Designing a minibinder against a Streptomyces fibronectin type III domain-containing protein

A phenylalanine on one of the target's strands lies at the center of this site, flanked by hydrophobic residues and, farther out, charged ones. The target is a fibronectin type III domain-containing protein from Streptomyces, possibly shown only in part, and the binder is a 94-residue miniprotein. All structures here are predicted, and every verdict on binding is computed from them rather than measured.

Target sequence: MRRYAYLAMGALASGSLLLSWCGTAEAATAPVIKPVRSVRPLDTTPPPAPAGLQTTVDPAARQVTVKWSAVTAPDLAGYLVYRSDTTPVALDPAHLRSTATPFKSLQFFDYPPFTGATYYYVVVAVDTSGNRSASAPLAVTTIDRTPPPAPTGVTGSMDPVAGTYTLSWNAPTDPDTAGYRIAYCSSGFNDPCFVIASDPALPRTQTSLTSPWPAGYKVLYQEVCAEDTHFLRACTQVTVQAPQ

Starting binder sequence: MRSFVVPLTKKSIEIIEAVIELLKGLRKEELNEKSLEKLKEELEKEFPGLKFEVSLKDVYDEIRLKIIVSDKKDPDKIVFYNELEERNLDKILK

The two are predicted to dock like this:
Amino acid sequence: MRRYAYLAMGALASGSLLLSWCGTAEAATAPVIKPVRSVRPLDTTPPPAPAGLQTTVDPAARQVTVKWSAVTAPDLAGYLVYRSDTTPVALDPAHLRSTATPFKSLQFFDYPPFTGATYYYVVVAVDTSGNRSASAPLAVTTIDRTPPPAPTGVTGSMDPVAGTYTLSWNAPTDPDTAGYRIAYCSSGFNDPCFVIASDPALPRTQTSLTSPWPAGYKVLYQEVCAEDTHFLRACTQVTVQAPQ
Amino acid sequence: MRSFVVPLTKKSIEIIEAVIELLKGLRKEELNEKSLEKLKEELEKEFPGLKFEVSLKDVYDEIRLKIIVSDKKDPDKIVFYNELEERNLDKILK
């Protein structure tokens, strides 16, 4: 048995196993090992909740951009984004607007209906163990992109004695109609129609317009268009014929 | 901002027909500052004594062509107003 041979070899250049190979022994060659829990069967510690939520609304793109501050967690898998019409925001698949796979970007583009409705956004941080923390809800109000209802009861008549014609329509019953535009369509409603009357629009309280009849015409194809404060329009066609 | 109500006249119909003819053959992508300046120049050649203000107006995701016509000797007198919505541009353009 060669106890000293080991040591001698270590010591030898080796030497003494150089003793360093007694190393062993150098339990000291094993620094204090901080317990690393490589097994995490019950990691129940959620990441910090996302904070600093901000939104921007782009009505032209019908887009809401949601931004937030980065969550600092070594085991962060990413984020999910939820939207609801109401609070509290239910964190279920029906309200999930992002992909179901957590993502690491700090912004999300959403395309809700732009009906003037208010939506509530929640950003959820998810760690690699599936633990979650939700932000406070952030309210966003969209701009209504729905045009007003088209005018009803639209009629036209020509007065050959006065040399004029009158377009008439019913008073609006909706809150969104702000005024009216008149259009002319060349030889029929399949031809281009040109908005031709006032700027600004005729007021919401106006329900008729009398104009000179253009000389040499037997029929006019026109539109009466309701317009809202965002210049969205819906039109009703009207034909005016000169009497025989 | 000028405020006006302008009747439909034979002259206004002639202007509309000229606008349609000048826009034929253009694609929507070709509507820009340069093509609008050309449109203005051609309209002023055809209707001497009139001044044309031609612009694109962006209403959310819709473009509209706006043309205001005044007397060259009296720019505050609006002779004709017209605005061509995208649905009607699409009937003229390629």
């Amino acid at each position: 048995m060669r106890r000293y041979a080991y040591l001698a070899m270590g010591a030898l250049a080796s030497g003494s196993l150089l003793l360093s190979w007694c190393g062993t022994a150098e339990a000291a060659t094993a620094p204090v090992i901080k317990p690393v829990r490589s097994v995490r069967p019950l990691d129940t510690t959620p990441p910090p909740a996302p904070a600093g939520l901000q939104t921007t609304v782009d009505p032209a793109a019908r887009q809401v951009t949601v931004k937030w501050s980065a969550v600092t967690a070594p085991d962060l898998a990413g984020y999910l984004v939820y939207r609801s019409d109401t609070t509290p925001v239910a964190l279920d698949p029906a309200h999930l607007r992002s992909t179901a796979t957590p993502f690491k970007s700090l912004q999300f583009f959403d395309y809700p209906p732009f009906t003037g409705a208010t939506y509530y956004y929640v950003v959820v941080a998810v760690d690699t163990s599936g633990n979650r923390s939700a932000s406070a809800p952030l309210a966003v109000t969209t701009i209504d992109r729905t045009p007003p209802p088209a005018p009803t009861g639209v009629t036209g008549s020509m007065d050959p004695v006065a040399g004029t014609y009158t377009l008439s329509w019913n008073a609006p019953t909706d809150p969104d109609t702000a005024g009216y535009r008149i259009a002319y369509c060349s030889s029929g409603f399949n031809d281009p129609c040109f908005v031709i009357a006032s700027d600004p629009a005729l007021p919401r309280t106006q329900t008729s317009l009398t104009s000179p009849w253009p000389a040499g015409y037997k029929v006019l194809y026109q539109e009466v268009c309701a317009e809202d404060t965002h210049f969205l329009r819906a039109c009703t066609q009207v034909t005016v014929q000169a009497p025989q | 901002m000028r405020s006006f109500v302008v009747p439909l006249t034979k002259k206004s119909i002639e202007i509309i027909e000229a606008v349609i003819e000048l826009l034929k053959g253009l694609r929507k992508e070709e509507l820009n500052e340069k093509s609008l300046e050309k449109l203005k120049e051609e309209l002023e050649k055809e209707f001497p004594g009139l001044k044309f203000e031609v612009s694109l107006k962006d209403v959310y995701d819709e473009i509209r062509l706006k043309i205001i016509v005044s007397d060259k000797k009296d720019p505050d007198k609006i002779v004709f107003y017209n605005e061509l919505e995208e649905r009607n541009l699409d009937k003229i353009l390629k």

At the start, the binder's first helix and third strand meet over that residue, the target's Phe194. Each design makes substitutions in the parent sequence, meaning the best binder so far, and is compared with it.

1. Should we expect Phe4→Leu + Lys10→Arg + Glu85→Phe to boost binding? Result: No, a large decline is predicted. Phe85, on the binder's third strand, only grazes the target's Arg233, with which Glu85 forms a salt bridge, and nearby Glu83 loses its backbone hydrogen bond to the target's Val195. Leu4 keeps a backbone bond to the target's Asp199 but no longer rests against it, while Arg10 adds only faint contacts. Weaker anchoring of the strand is a plausible cause.

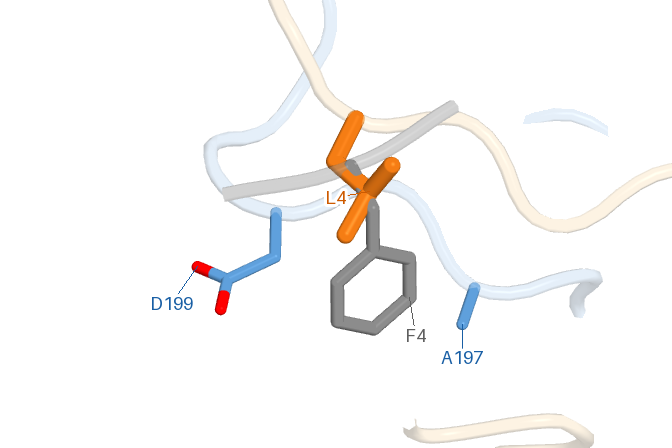
Phe4→Leu near the target's Ala197 and Asp199, with the old side chain gray, the new one orange and target residues blue. These views use one predicted model apiece and draw its polar contacts as dashes; only those that persist from model to model count as bonds in the text.

2. Is Ile13→Val + Asp61→Pro predicted to be a poorer binder than the parent sequence? Result: Yes, a poorer one. In the first helix, Ile13 spans the target's Tyr184 and Tyr217, whereas the shorter valine reaches only Tyr184. Pro61 gives up the aspartate's salt bridges to the target's Arg62 and Arg145, and its loop neighbor Tyr60 leaves the target's His230 and Leu232. Either substitution could be responsible.

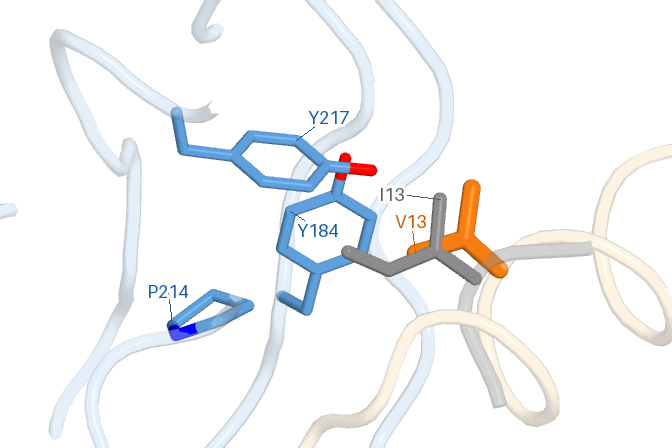
Ile13→Val beside the target's Tyr184, Pro214 and Tyr217.

3. Is it correct to say that Ser3→Glu + Asn82→Phe outperforms the parent sequence in predicted binding? Result: Correct, and both substitutions are carried forward. On the third strand, Asn82 lies against the target's Phe194, while the new ring settles on Ile196. A nonpolar side chain probably suits this hydrophobic surface better than an amide does. The binder's Glu17 also gains a hydrogen bond to the target's Ser186. Glu3, like the serine, hardly engages the target, though its share cannot be separated out.

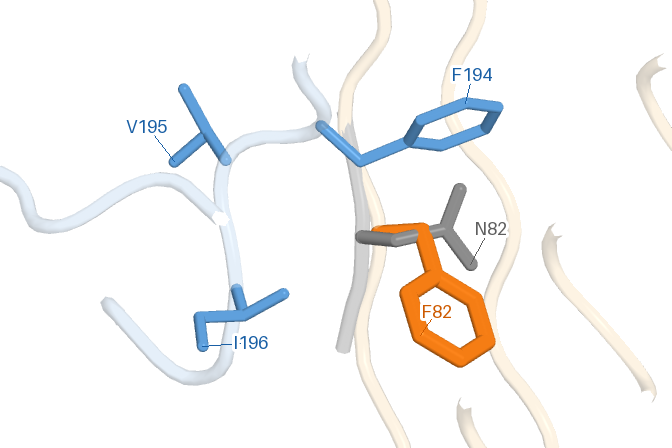
Asn82→Phe with the target's Phe194, Val195 and Ile196.

4. Should we expect a boost in binding from Leu8→Asn + Asp61→Phe + Leu84→Met + Lys91→Glu? Result: No, expect a steep decline. Leu8, in the loop before the first helix, nestles among the target's Tyr184, Ile196, Pro214 and Leu220. Polar Asn8 abandons them for a hydrogen bond to Ser211, probably a poor trade. Glu91 loses the lysine's bond to the backbone of the target's Phe189. Met84 stays on the target's Phe194, and Phe61 finds Pro59, Ala60 and Ile143, without rescuing the design.

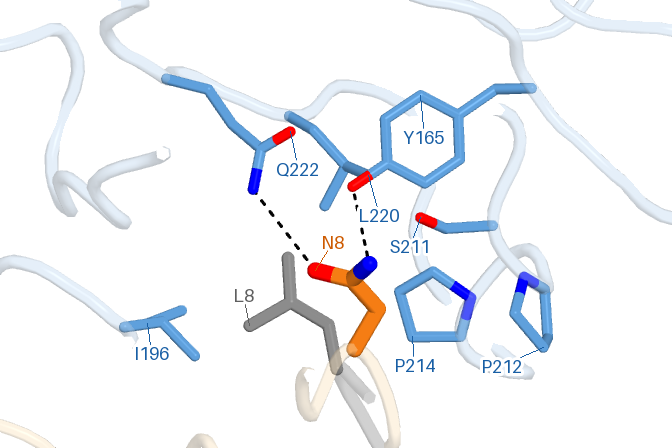
Leu8→Asn among target residues including Ile196, Ser211, Pro214 and Leu220.

5. Is Thr9→Glu + Lys10→Phe + Leu84→Ile a poorer binder than the parent sequence? Result: Yes, it is predicted to be poorer. Phe10 rests on the target's Tyr217, which the lysine only brushes, Glu9 remains peripheral, and Ile84 still meets the target's Phe194. Elsewhere, the binder's Val19 loses Phe194 and Glu17 loses its hydrogen bond. With gains and losses mixed, the contacts offer no clear explanation.

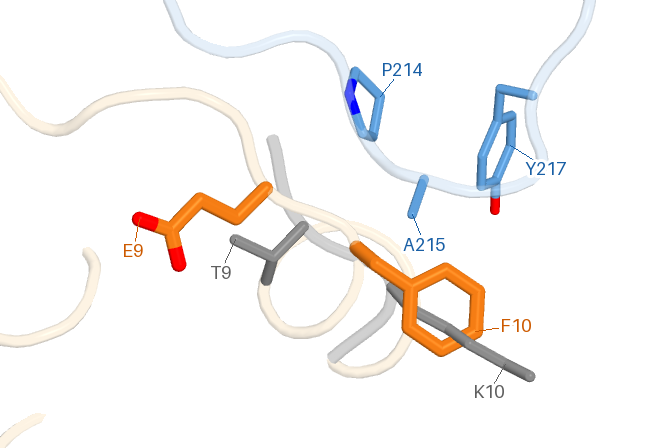
Lys10→Phe and Thr9→Glu near the target's Pro214, Ala215 and Tyr217.

6. Is it correct that Leu8→Trp + Ile20→Leu + Glu83→Arg + Arg87→Lys outperforms the parent sequence? Result: Incorrect; it is predicted to underperform badly. No reliable bound arrangement emerges, so only the old contacts offer clues. Tryptophan may be too bulky for the Leu8 niche, and Arg83 puts a positive charge where glutamate pairs with the target's Arg233. The milder substitutions alter residues that touch the target's Phe194 (Ile20) and Glu223 (Arg87).

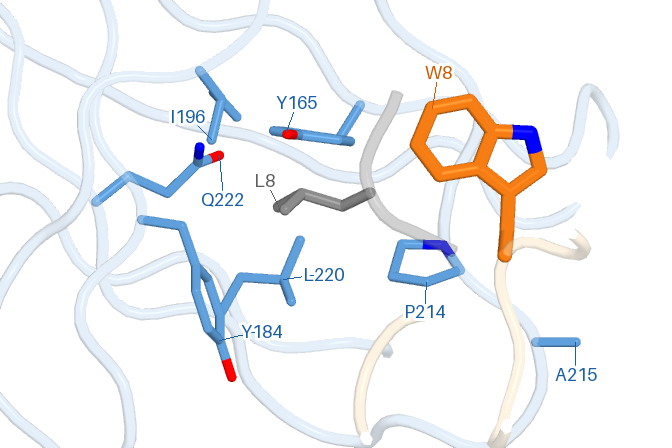
Leu8→Trp, laid onto the parent's pose, with target residues including Tyr184, Ile196, Pro214 and Leu220.

7. Should we expect Arg64→Tyr + Arg87→Phe to strengthen binding? Result: No, the model points to a large decline. Arg64, on the second strand, sits near the like-charged target Arg233 but donates a hydrogen bond to the backbone of Phe231. Tyrosine removes both the repulsion and the bond. Phe87, in the third helix, forfeits the salt bridge to the target's Glu223 and finds no lasting partner. These polar links apparently offer more than the rings do.

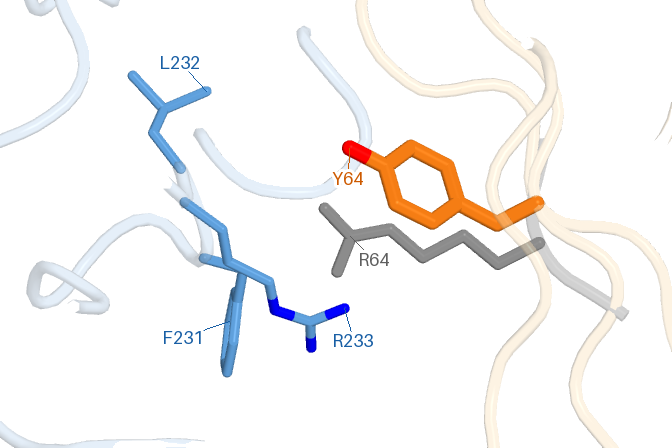
Arg64→Tyr beside the target's Phe231, Leu232 and Arg233.

8. Is Val5→Ala + Glu83→Lys + Leu84→Phe a poorer binder than the parent sequence? Result: Yes, far poorer by prediction, and its placement on the target is uncertain. Val5 has little contact to lose, but Lys83 again reverses the charge facing the target's Arg233, and Phe84 adds bulk where leucine meets Phe194. Charge repulsion is a reasonable but unproven suspect.

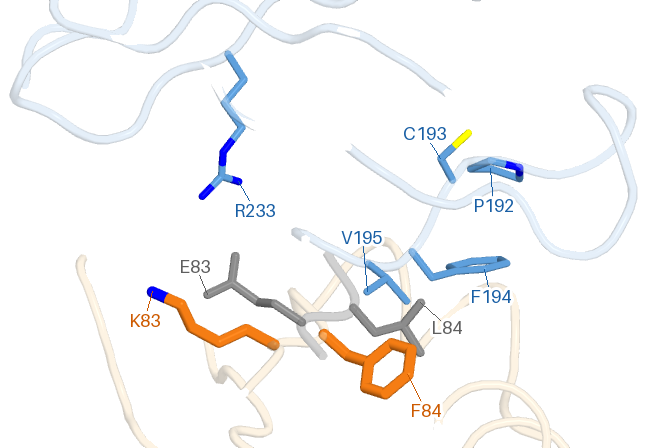
Glu83→Lys and Leu84→Phe along the target's Pro192 to Val195, with Arg233.

9. Is it correct to say that Arg2→Gln + Val59→Ile binds better than the parent sequence? Result: Incorrect; predicted performance is on par, and the parent stays. Gln2 gives up only a faint contact with the target's Asp199. Ile59, on the first strand, skims the target's His230 and Phe231 just as valine does. Both positions seem to tolerate these modest changes.

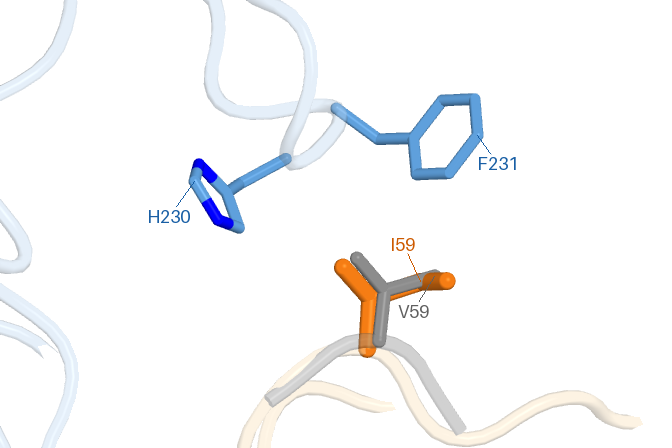
Val59→Ile near the target's His230 and Phe231.

10. Should we expect Arg2→Tyr + Leu8→Tyr + Arg87→Gly to improve binding? Result: No, expect a decline. Tyr8 keeps the target's Tyr184 and reaches Gln222, but loses Ile196, Pro214 and Leu220, suggesting that leucine fits this niche better. Gly87 removes the salt bridge to the target's Glu223 and may loosen its own helix. Tyr2 is as marginal as the arginine.

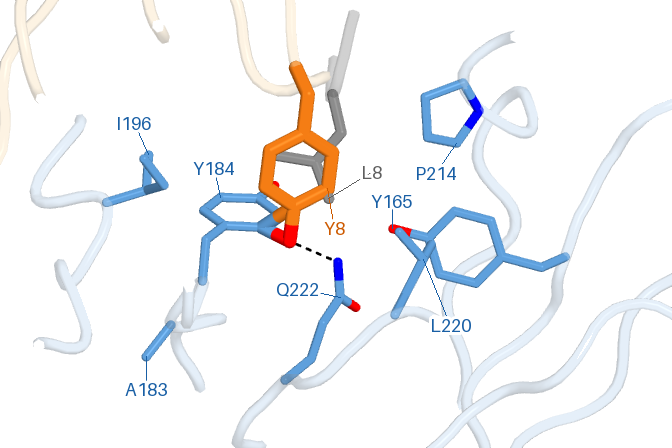
Leu8→Tyr with target residues including Tyr184, Ile196, Leu220 and Gln222.

11. Is Glu3→His + Val5→His + Glu83→Phe + Leu84→Trp predicted to bind more poorly than the parent sequence? Result: Yes, much more poorly. His3 gains the target's Pro200, and His5 reaches Ser198, Leu202 and Leu209. Phe83 keeps its backbone bond to the target's Val195 but cannot form glutamate's salt bridge with Arg233. Trp84 stays on the target's Phe194 while the binder's Val19 loses it, perhaps through crowding. These losses seem to outweigh the gains near the N-terminus.

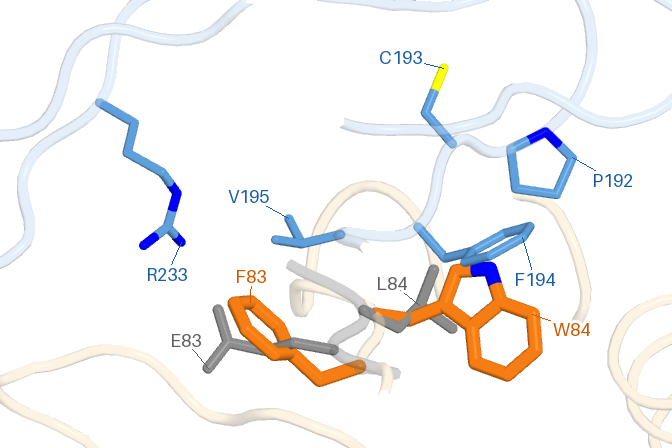
Glu83→Phe and Leu84→Trp facing the target's Pro192 to Val195 and Arg233.

12. Is it correct that Phe4→Asp + Val5→Phe + Glu21→Lys + Lys77→Asp outperforms the parent sequence? Result: Correct; it is predicted to bind better and becomes the new parent. Where Val5 merely grazes the surface, Phe5 extends from the N-terminal loop to the target's Ile196, Ser198, Leu202 and Leu209. Covering this largely hydrophobic patch is the likeliest benefit, though it is not tested alone. Asp4 surrenders the old ring's contact with Ser198, and positions 21 and 77 stay away from the target.

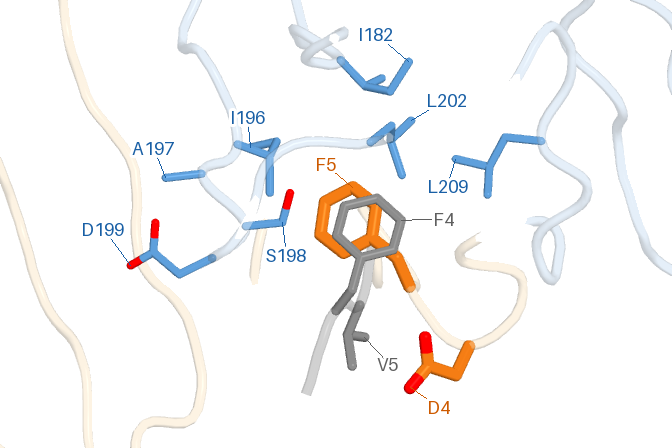
Val5→Phe and Phe4→Asp with target residues including Ile196, Ser198, Leu202 and Leu209.

13. Should we expect Tyr60→His + Arg64→Lys + Tyr81→Phe + Lys91→Phe to boost binding? Result: No, a sharp decline is predicted, and the binder shifts position. His60 meets only the target's Phe231, whereas Tyr60 contacts Ile143, Arg145 and Leu232 and hydrogen-bonds to His230. Hydrogen bonds to the target's backbone also vanish at binder positions 64 (to Phe231), 81 (to Ala197) and 91 (to Phe189). Losing them together probably unseats the binder.

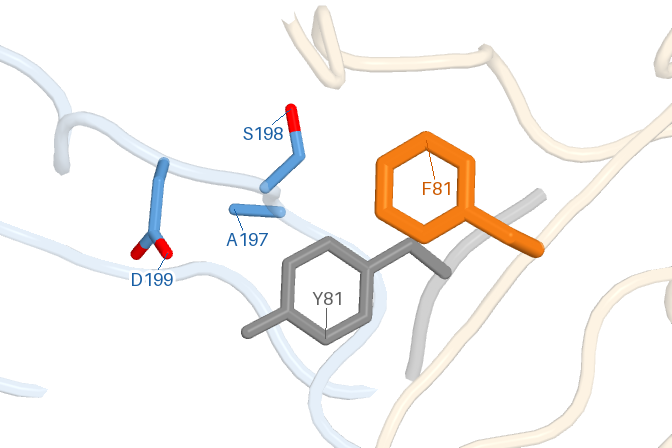
Tyr81→Phe near the target's Ala197, Ser198 and Asp199.

14. Is Ile13→Pro + Arg64→Lys + Leu84→Val a poorer binder than the parent sequence? Result: Yes, far poorer in the model. Pro13 retains isoleucine's target partners, Tyr184, Pro214 and Tyr217, but proline can distort a helix. Lys64 again keeps the charge near the target's Arg233 without arginine's bond to Phe231. Val84 still touches the target's Phe194, though with a smaller side chain.

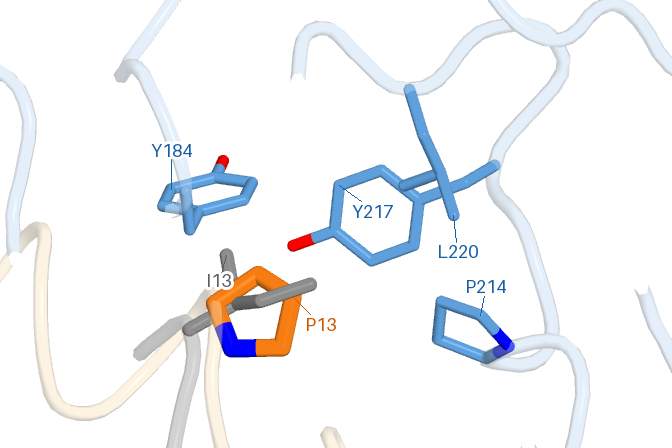
Ile13→Pro against the target's Tyr184, Pro214, Tyr217 and Leu220.

15. Is it correct to say that Val6→Leu + Asp58→Asn + Phe80→Asp outperforms the parent sequence? Result: Correct; predicted binding improves, and the substitutions are kept. Leu6 trades valine's contact with the target's Pro212 for a light brush with Ile196, while the binder's Arg2 comes to rest on the target's Pro200. Positions 58 and 80 have no stable target contact before or after. The contacts do not explain this gain.

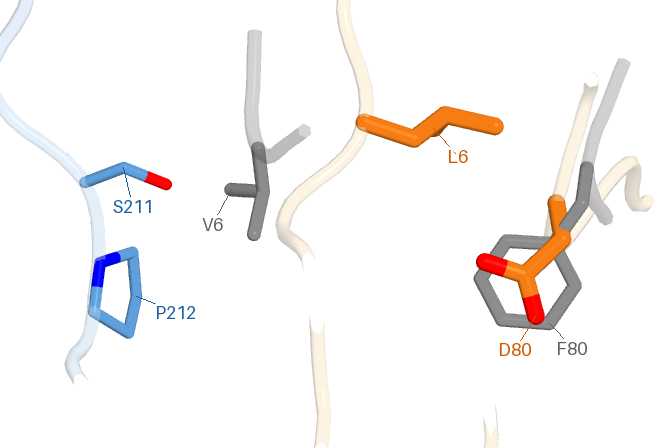
Val6→Leu and Phe80→Asp, with the target's Ser211 and Pro212.

The best design overall combines the substitutions from designs 3, 12 and 15. It is predicted to bind far better than the starting sequence, with a confidently modelled interface.

Final binder sequence: MREDFLPLTKKSIEIIEAVIKLLKGLRKEELNEKSLEKLKEELEKEFPGLKFEVSLKNVYDEIRLKIIVSDKKDPDDIVDYFELEERNLDKILK

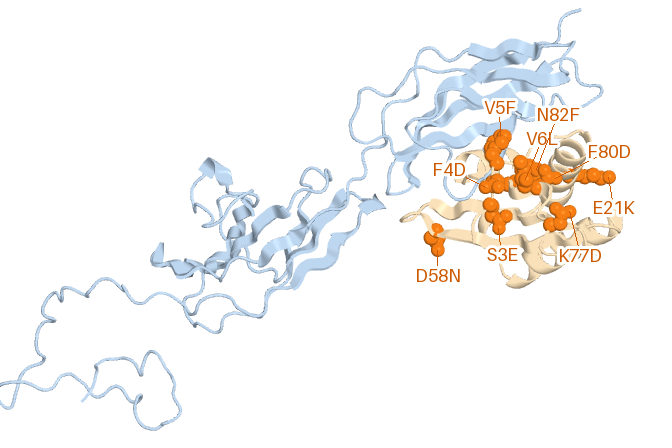
The final complex, with the target pale blue, the binder pale orange and side chains that differ from the start as orange spheres.

What does this target want from a binder? The predictions favor hydrophobic cover for the target's Phe194, supplied by the binder's Ile16, Val19, Ile20, Phe82 and Leu84. They also favor phenylalanine at binder position 5 for the patch around Leu202 and Leu209, leucine at 8 against Tyr184 and Ile196, and isoleucine at 13 between Tyr184 and Tyr217.

Around this core, they favor a third strand whose positions 81 and 83 pair with the target's backbone, and glutamates at 83 and 85 facing the target's Arg233. The binder's Arg87 pairs with Glu223, its Arg64 and Lys91 bond to the target's backbone, and its Tyr60 covers the region around Ile143 and His230.

The predictions disfavor positive charge at binder position 83, aromatic rings in place of salt bridges, a polar or bulky residue at 8, and even lysine in place of Arg64. Every design that replaces Leu84 also fares worse. Because substitutions always come in groups, each of these preferences is an inference.